# Reading a binder interface on a LytTR DNA-binding domain

A tryptophan on one of the target's strands gives this site its character: a broad, flat, aromatic side chain with greasy neighbors on one side and polar or charged ones on the other. The target is a LytTR family transcriptional regulator DNA-binding domain-containing protein from Paenibacillaceae; domains of this family bind DNA in bacterial gene regulators. The binder is a minibinder of 75 residues. Both the structures and the verdicts below come from computation, and no experiment stands behind them.

Target sequence: MRLQILGLKVSGRTGDNSDFKWIDLDDVNYINLYRPSKSAEQIPVYHTSGGDFIPVLTLKDLSQALKPHGFIRMEKSTIVNRNRIKARKCSRTEIKIEFVDSCELSVSRRSRIK
Starting design: QRRRLEMVARKDGRAVRFDVEIEELPNGVIGITLRSPEEGREFLAIAPAKMFERQFDAALDALRRTYPDGVRFVQ

The tryptophan is W22 of the target. In the starting model, strand 4 of the binder runs beside the target's first strand: the backbones of the binder's G40, E42 and L44 hydrogen-bond with the target's R2 and Q4. The binder's F43 and A45 pack on W22, and helix 1 adds A59 and A62 to the same surface. Farther along, the binder's I46 packs on the target's L57. At the helix's polar edge, the binder's D57 and D61 hydrogen-bond to the target's N17. Each variant below changes one binder residue in the running best, which is the starting design at first.

## Strand 4 beside the target's R2 and Q4

Problem: R41 sits on the binder's strand 4, near an arginine of the target. What happens with R41Q, which removes the charge but keeps a polar side chain?

Solution: The modelled interface holds level, and the running best stays as it is. R41 lies close to the like-charged R2 and hydrogen-bonds to Q4. Q41 keeps the hydrogen bond and loses the charge clash. Relieving that clash seems to be worth little here.

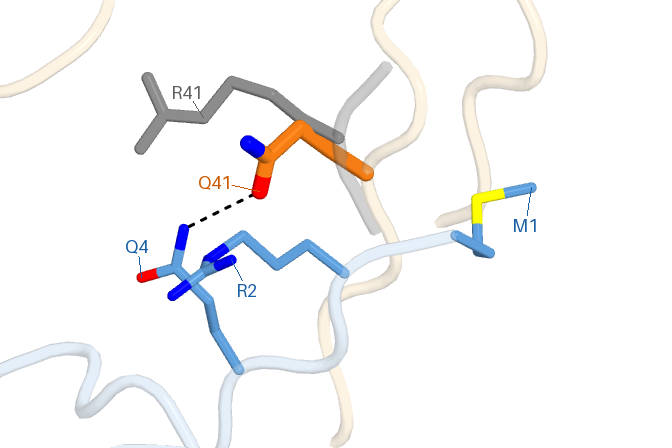
R41Q beside the target's M1, R2 and Q4, with the old side chain in gray, the new one in orange and the target in blue. Throughout, dashed lines are the polar contacts of just the one model drawn; some don't hold up in repeat predictions, and the text doesn't count them.

Problem: Does R41N, with a shorter polar side chain, do any differently?

Solution: There is again no real change in the modelled interface, and R41 stays. N41 only grazes M1, R2 and Q4, and the hydrogen bond to Q4 is gone. Since the prediction hardly moves, that bond is probably not essential.

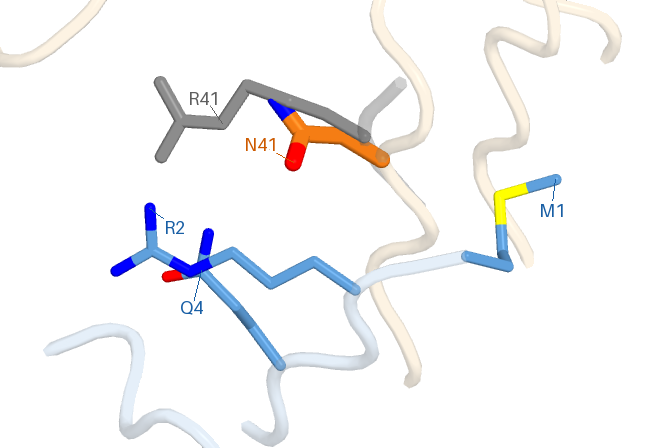
R41N beside the target's M1, R2 and Q4.

Problem: What if the same position turns aromatic and greasy, as in R41F?

Solution: The modelled interface deteriorates severely, so the running best is kept. R41's contacts with R2 and Q4 have no reliable replacement, because the prediction no longer settles on a dependable arrangement of the two proteins. A bulky, nonpolar ring probably suits this polar, charged spot poorly.

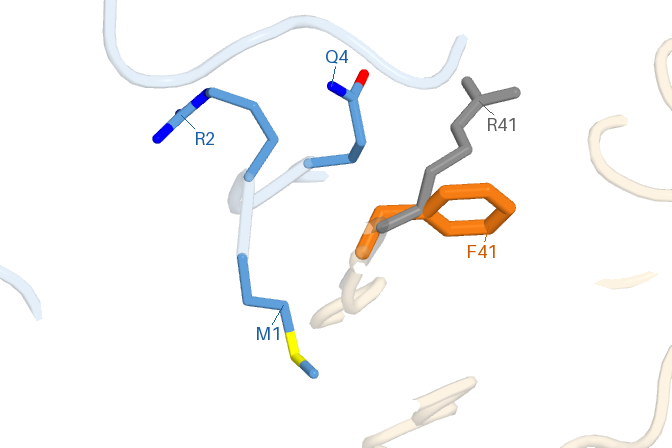
R41F beside the target's M1, R2 and Q4.

## The outer edges: helix 1 by K21, strand 4 by M1

Problem: R65 lies on the binder's helix 1, near the target's F20 and K21. Does the interface tolerate R65E, a full reversal of charge?

Solution: It does: the modelled interface comes out about even, and R65 remains in the running best. The arginine side chain hydrogen-bonds to the backbone of F20, whereas E65 forms a salt bridge with K21. One polar contact appears to stand in for the other.

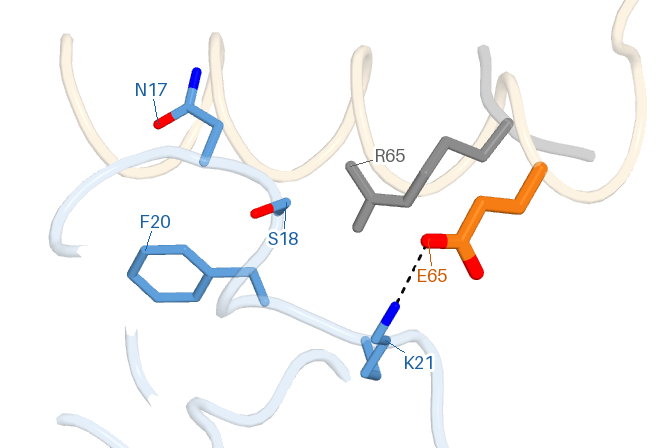
R65E beside the target's N17, S18, F20 and K21.

Problem: G40 is on strand 4 and has no side chain at all. What does G40F do, putting a large ring there?

Solution: The modelled interface deteriorates drastically, and G40 stays. The glycine's backbone pairs with that of R2 through hydrogen bonds; with F40, no trustworthy placement of the binder emerges. The likely reason is bulk, with too little room for a ring beside the paired strands.

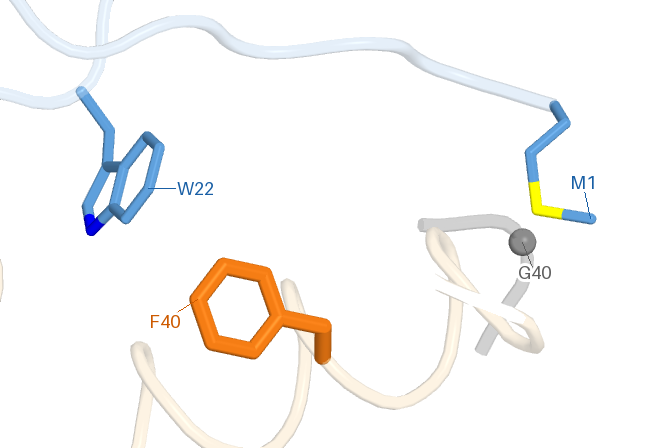
G40F, laid onto the earlier design's pose, beside the target's M1 and W22.

Problem: P37 sits in a binder loop at the rim of the interface. Does P37E, which adds a negative charge, matter?

Solution: Hardly: the modelled interface is essentially unchanged, and the running best keeps P37. Both the proline and the glutamate make only glancing contact with the target's M1. A side chain that contributes so little can plausibly be swapped at little cost.

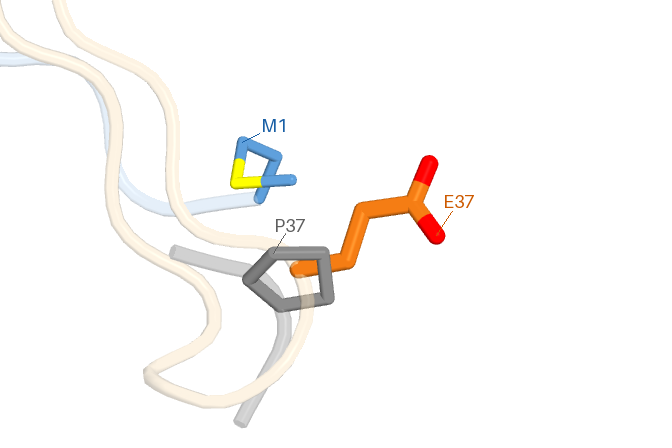
P37E beside the target's M1.

## Around the target's W22

Problem: A62 is a small residue on helix 1, facing the target's tryptophan. Would A62F, ring against ring, be a gain?

Solution: No, the modelled interface deteriorates by a wide margin, and A62 is retained. The alanine packs on W22, but the variant yields no pose that can be relied on. Although aromatic rings often stack well, the helix probably sits too close here to fit one.

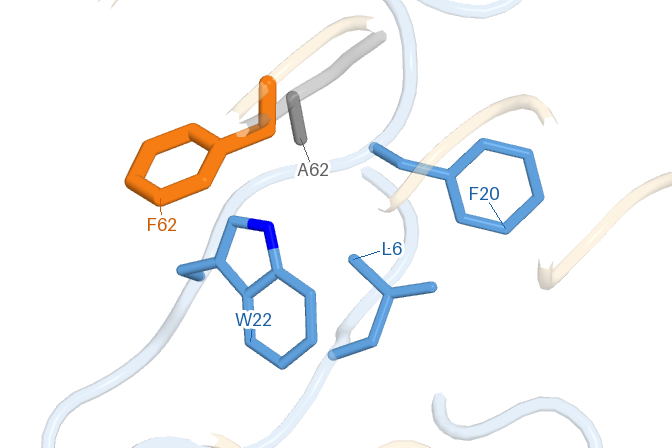
A62F beside the target's L6, F20 and W22.

Problem: L34 is on strand 3 of the binder. What comes of L34F, a larger and aromatic side chain?

Solution: The modelled interface improves, and L34F is carried forward in the running best. L34 has no steady contact with the target, while F34 packs on W22. The binder's L63 also gains contact with W22, as A45 loses its own. An added aromatic surface against the tryptophan is a plausible cause, though the neighbors shift too.

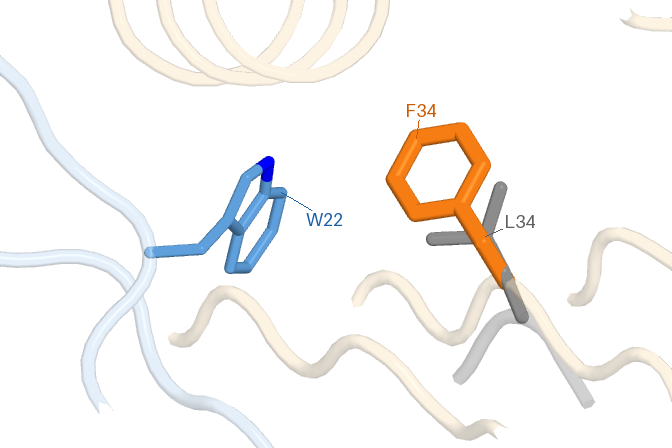
L34F beside the target's W22.

## Strand 4 by the target's V56 and L57

Problem: A47, near the end of strand 4, faces a greasy patch of the target. Does A47L fill it usefully?

Solution: The modelled interface deteriorates, so A47 stays. The alanine only brushes V56 and L57, and L47 does little more, adding a light touch on L6. Elsewhere the binder's A45 packs on W22, A58 on N17 and A59 on L6. These extra contacts don't explain the decline.

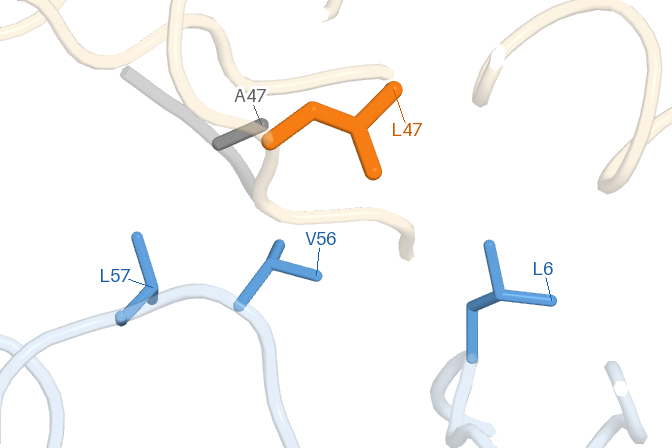
A47L beside the target's L6, V56 and L57.

Problem: I46 is next door on the same strand. Can I46L, a change of shape at equal size and greasiness, make a difference?

Solution: It makes a large one: the modelled interface improves greatly, and I46L joins the running best. Both side chains pack on L57. What changes lies around them, where the binder's N27 now hydrogen-bonds to the target's D61 and Q64, and V29 packs on L57. Leucine's different branching may let this corner close up better.

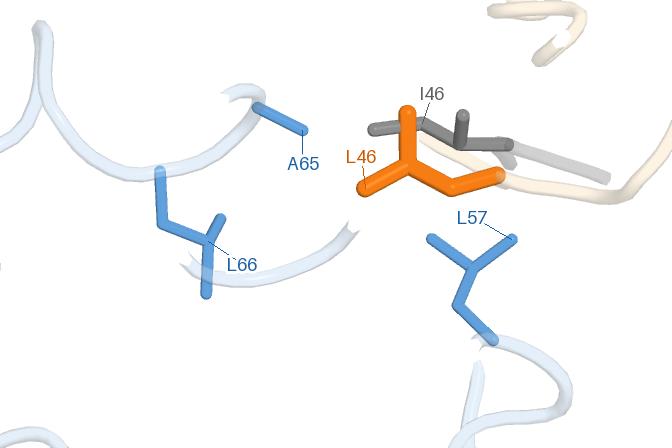
I46L beside the target's L57, A65 and L66.

## The W22 surface and the corner at the target's D61

Problem: F43, on strand 4, lies against the target's tryptophan. Will F43M, flexible and still greasy, serve as well?

Solution: It won't; the modelled interface deteriorates sharply, and F43 remains. Both side chains pack on Q4 and W22, A59 even gains a backbone hydrogen bond to W22, and R41 moves out of its like-charge contact with R2. The contacts alone don't account for the drop, but the loss of the aromatic ring is a reasonable suspect.

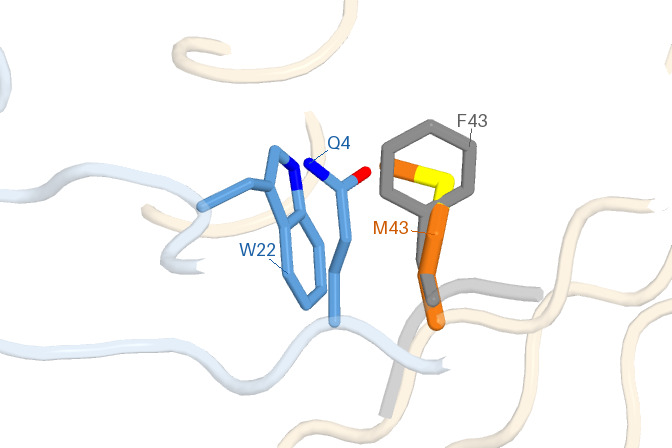
F43M beside the target's Q4 and W22.

Problem: N27 is in a binder loop, by the target's D61 and Q64. How much does N27S cost, with a smaller polar side chain?

Solution: Next to nothing: the modelled interface is on a par with the running best, which keeps N27. The asparagine's hydrogen bonds to D61 and Q64 give way to a faint touch from S27, and the binder's P48 loses its packing on V56. These polar contacts seem to be accessories.

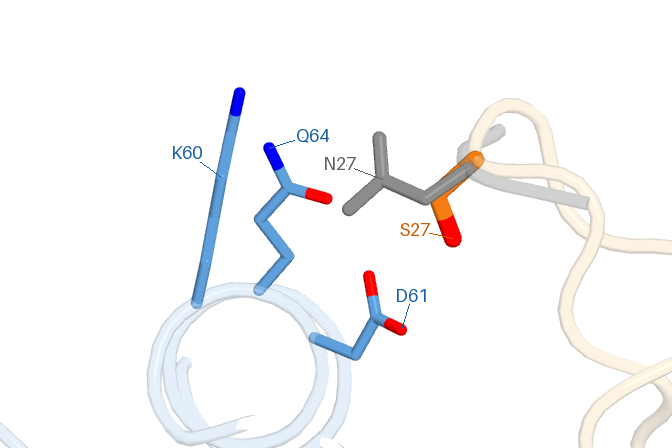
N27S beside the target's K60, D61 and Q64.

Problem: L63, on helix 1, also reaches the tryptophan. What does L63A do by trimming it?

Solution: The modelled interface deteriorates heavily, so the leucine stays. L63 packs on W22, while A63 is left just within reach of it. The smaller side chain probably gives up greasy contact that the tryptophan needs.

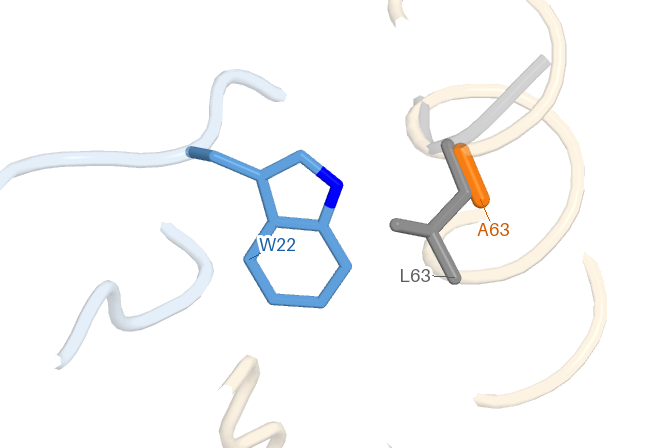
L63A beside the target's W22.

## The paired strands again

Problem: Back at G40, what does G40D do, with a small charged side chain in place of none?

Solution: The modelled interface neither gains nor loses appreciably, and G40 stays in the running best. The backbone hydrogen bonds with R2 persist in both versions. Unlike the large ring of F40, a compact side chain seems to leave the strand pairing undisturbed.

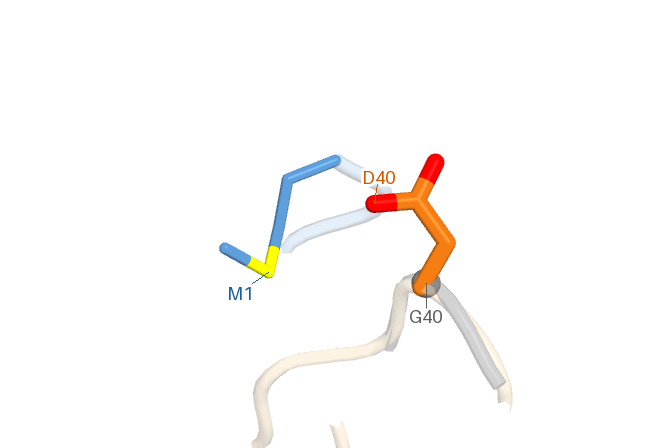
G40D beside the target's M1.

Problem: F43L offers another greasy side chain without a ring. Does leucine hold this place?

Solution: Not fully: the modelled interface deteriorates, though less than with methionine, and F43 is kept. L43 still packs on Q4 and W22. Around it, A45 packs on W22, A59 gains a backbone hydrogen bond to W22, and R41 leaves its like-charge contact with R2. As before, the missing aromatic ring is a plausible reason.

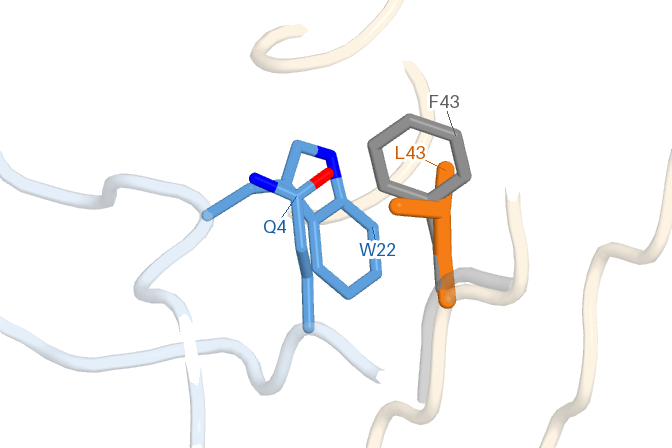
F43L beside the target's Q4 and W22.

Problem: R41W brings a large aromatic that can also hydrogen-bond. Is it a better fit than phenylalanine at this position?

Solution: The modelled interface still deteriorates, but less severely than with R41F, so the running best holds on to R41. W41 packs on R2 and Q4, in place of the arginine's hydrogen bond to Q4. Because asparagine loses that bond without harm, the bulk of the ring is the likelier problem.

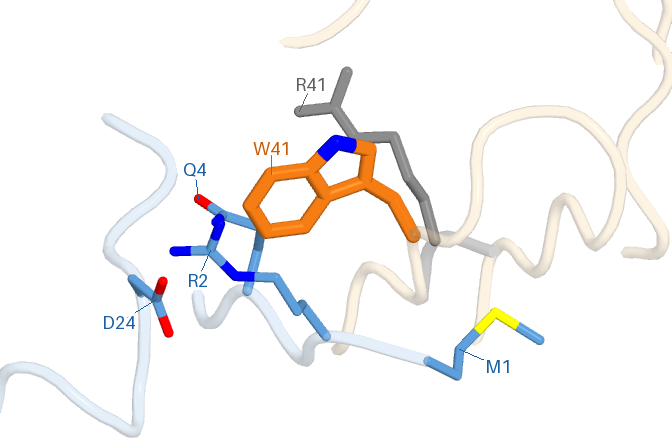
R41W beside the target's M1, R2, Q4 and D24.

## From the strand's end back to W22

Problem: P48 sits at the end of strand 4. Can P48V, greasy but less rigid, replace it?

Solution: The modelled interface collapses, with a very large loss, and P48 stays. The proline packs on V56 and L57, whereas the valine variant gives no arrangement firm enough to read contacts from. Valine is greasy too, so the contacts don't explain the result; proline's rigidity may matter.

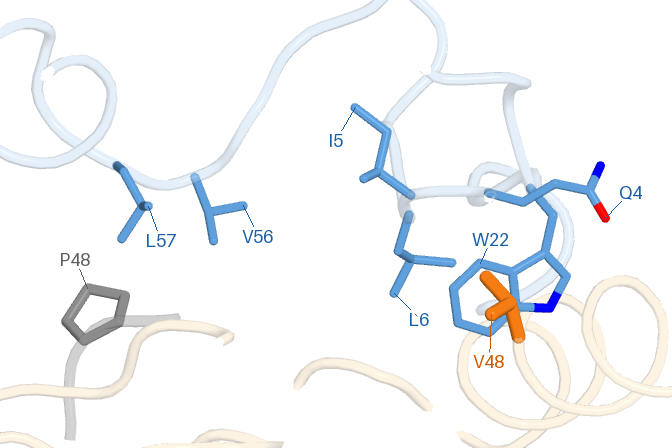
P48V, laid onto the earlier design's pose, beside the target's Q4, I5, L6, W22, V56 and L57.

Problem: What does F43E do, setting a negative charge where the ring was?

Solution: The modelled interface deteriorates very badly, and F43 is retained. Its packing on Q4 and W22 is lost from view, since the predicted complex has no dependable form. A charged side chain is probably a poor partner for the tryptophan's greasy face.

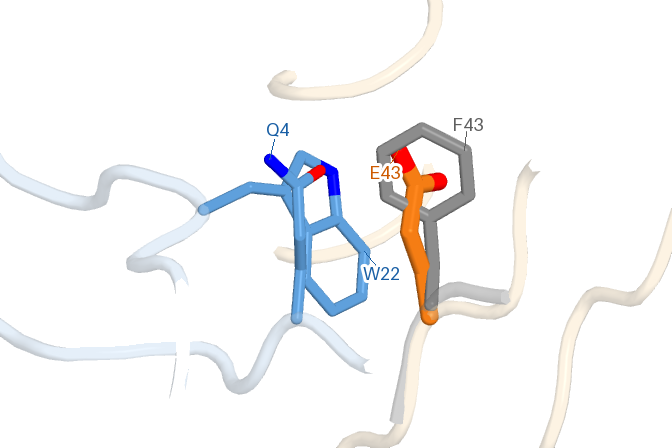
F43E beside the target's Q4 and W22.

Problem: A45 is on strand 4, close to the target's L6 and W22. Does A45V, slightly larger and still greasy, help?

Solution: Yes, the modelled interface improves, and A45V enters the running best. A45 packs on L6 alone; V45 packs on both L6 and W22. The binder's L46 also picks up I5, and M51 picks up V56. A modest increase in greasy surface is a fair explanation.

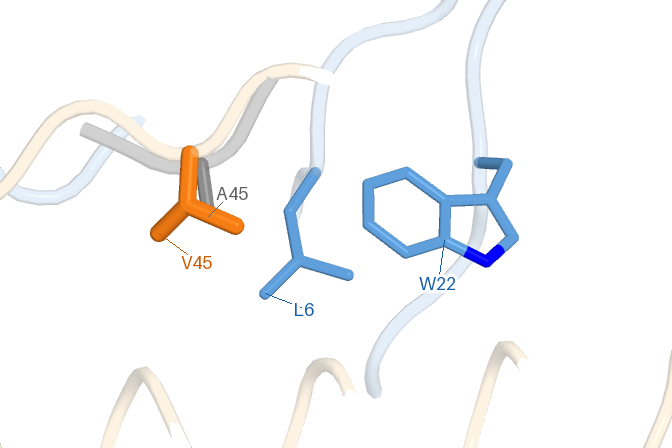
A45V beside the target's L6 and W22.

The overall best is therefore the starting design with L34F, I46L and A45V, and its modelled interface is far better than the original.

Best design: QRRRLEMVARKDGRAVRFDVEIEELPNGVIGITFRSPEEGREFLVLAPAKMFERQFDAALDALRRTYPDGVRFVQ

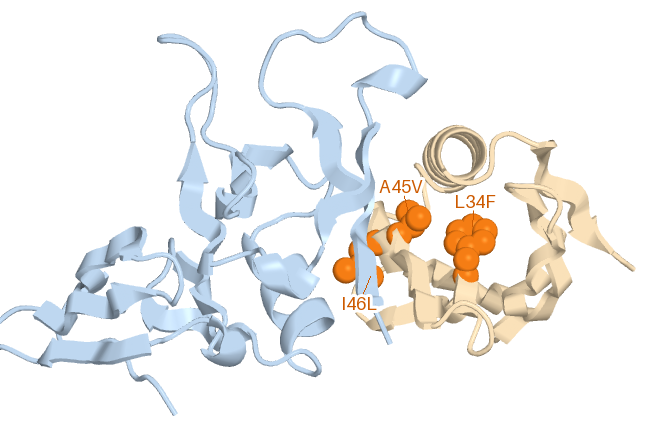
The whole final complex, with the target in pale blue, the binder in pale orange and the side chains that differ from the start as orange spheres.

## What this target wants from a binder

The predictions favor covering the target's W22 with greasy side chains matched in size to each position. At 43 the binder does best with phenylalanine: leucine, methionine and glutamate all fare worse. At 63 leucine is favored over alanine, at 62 alanine over phenylalanine, and at 45 valine over alanine. Phenylalanine at 34 helps when introduced, but it shows no steady contact in the final model, so its role there is uncertain.

Beside the target's I5, V56 and L57, the predictions favor leucine at 46 over isoleucine and proline at 48 over valine. At 47, alanine is preferred to leucine, so more greasy bulk is not always better.

Along the target's R2 and Q4, the backbone pairing of strand 4 is worth protecting. Position 40 accepts glycine or aspartate but not phenylalanine. Position 41 accepts arginine, glutamine or asparagine, while both aromatics tried there do worse.

The rim is more forgiving. Glutamate is tolerated at 37 and 65, and serine at 27, even where a hydrogen bond disappears. What the predictions advise against is a large ring at 40, 41 or 62, a charge at 43, and a trimmed side chain at 63.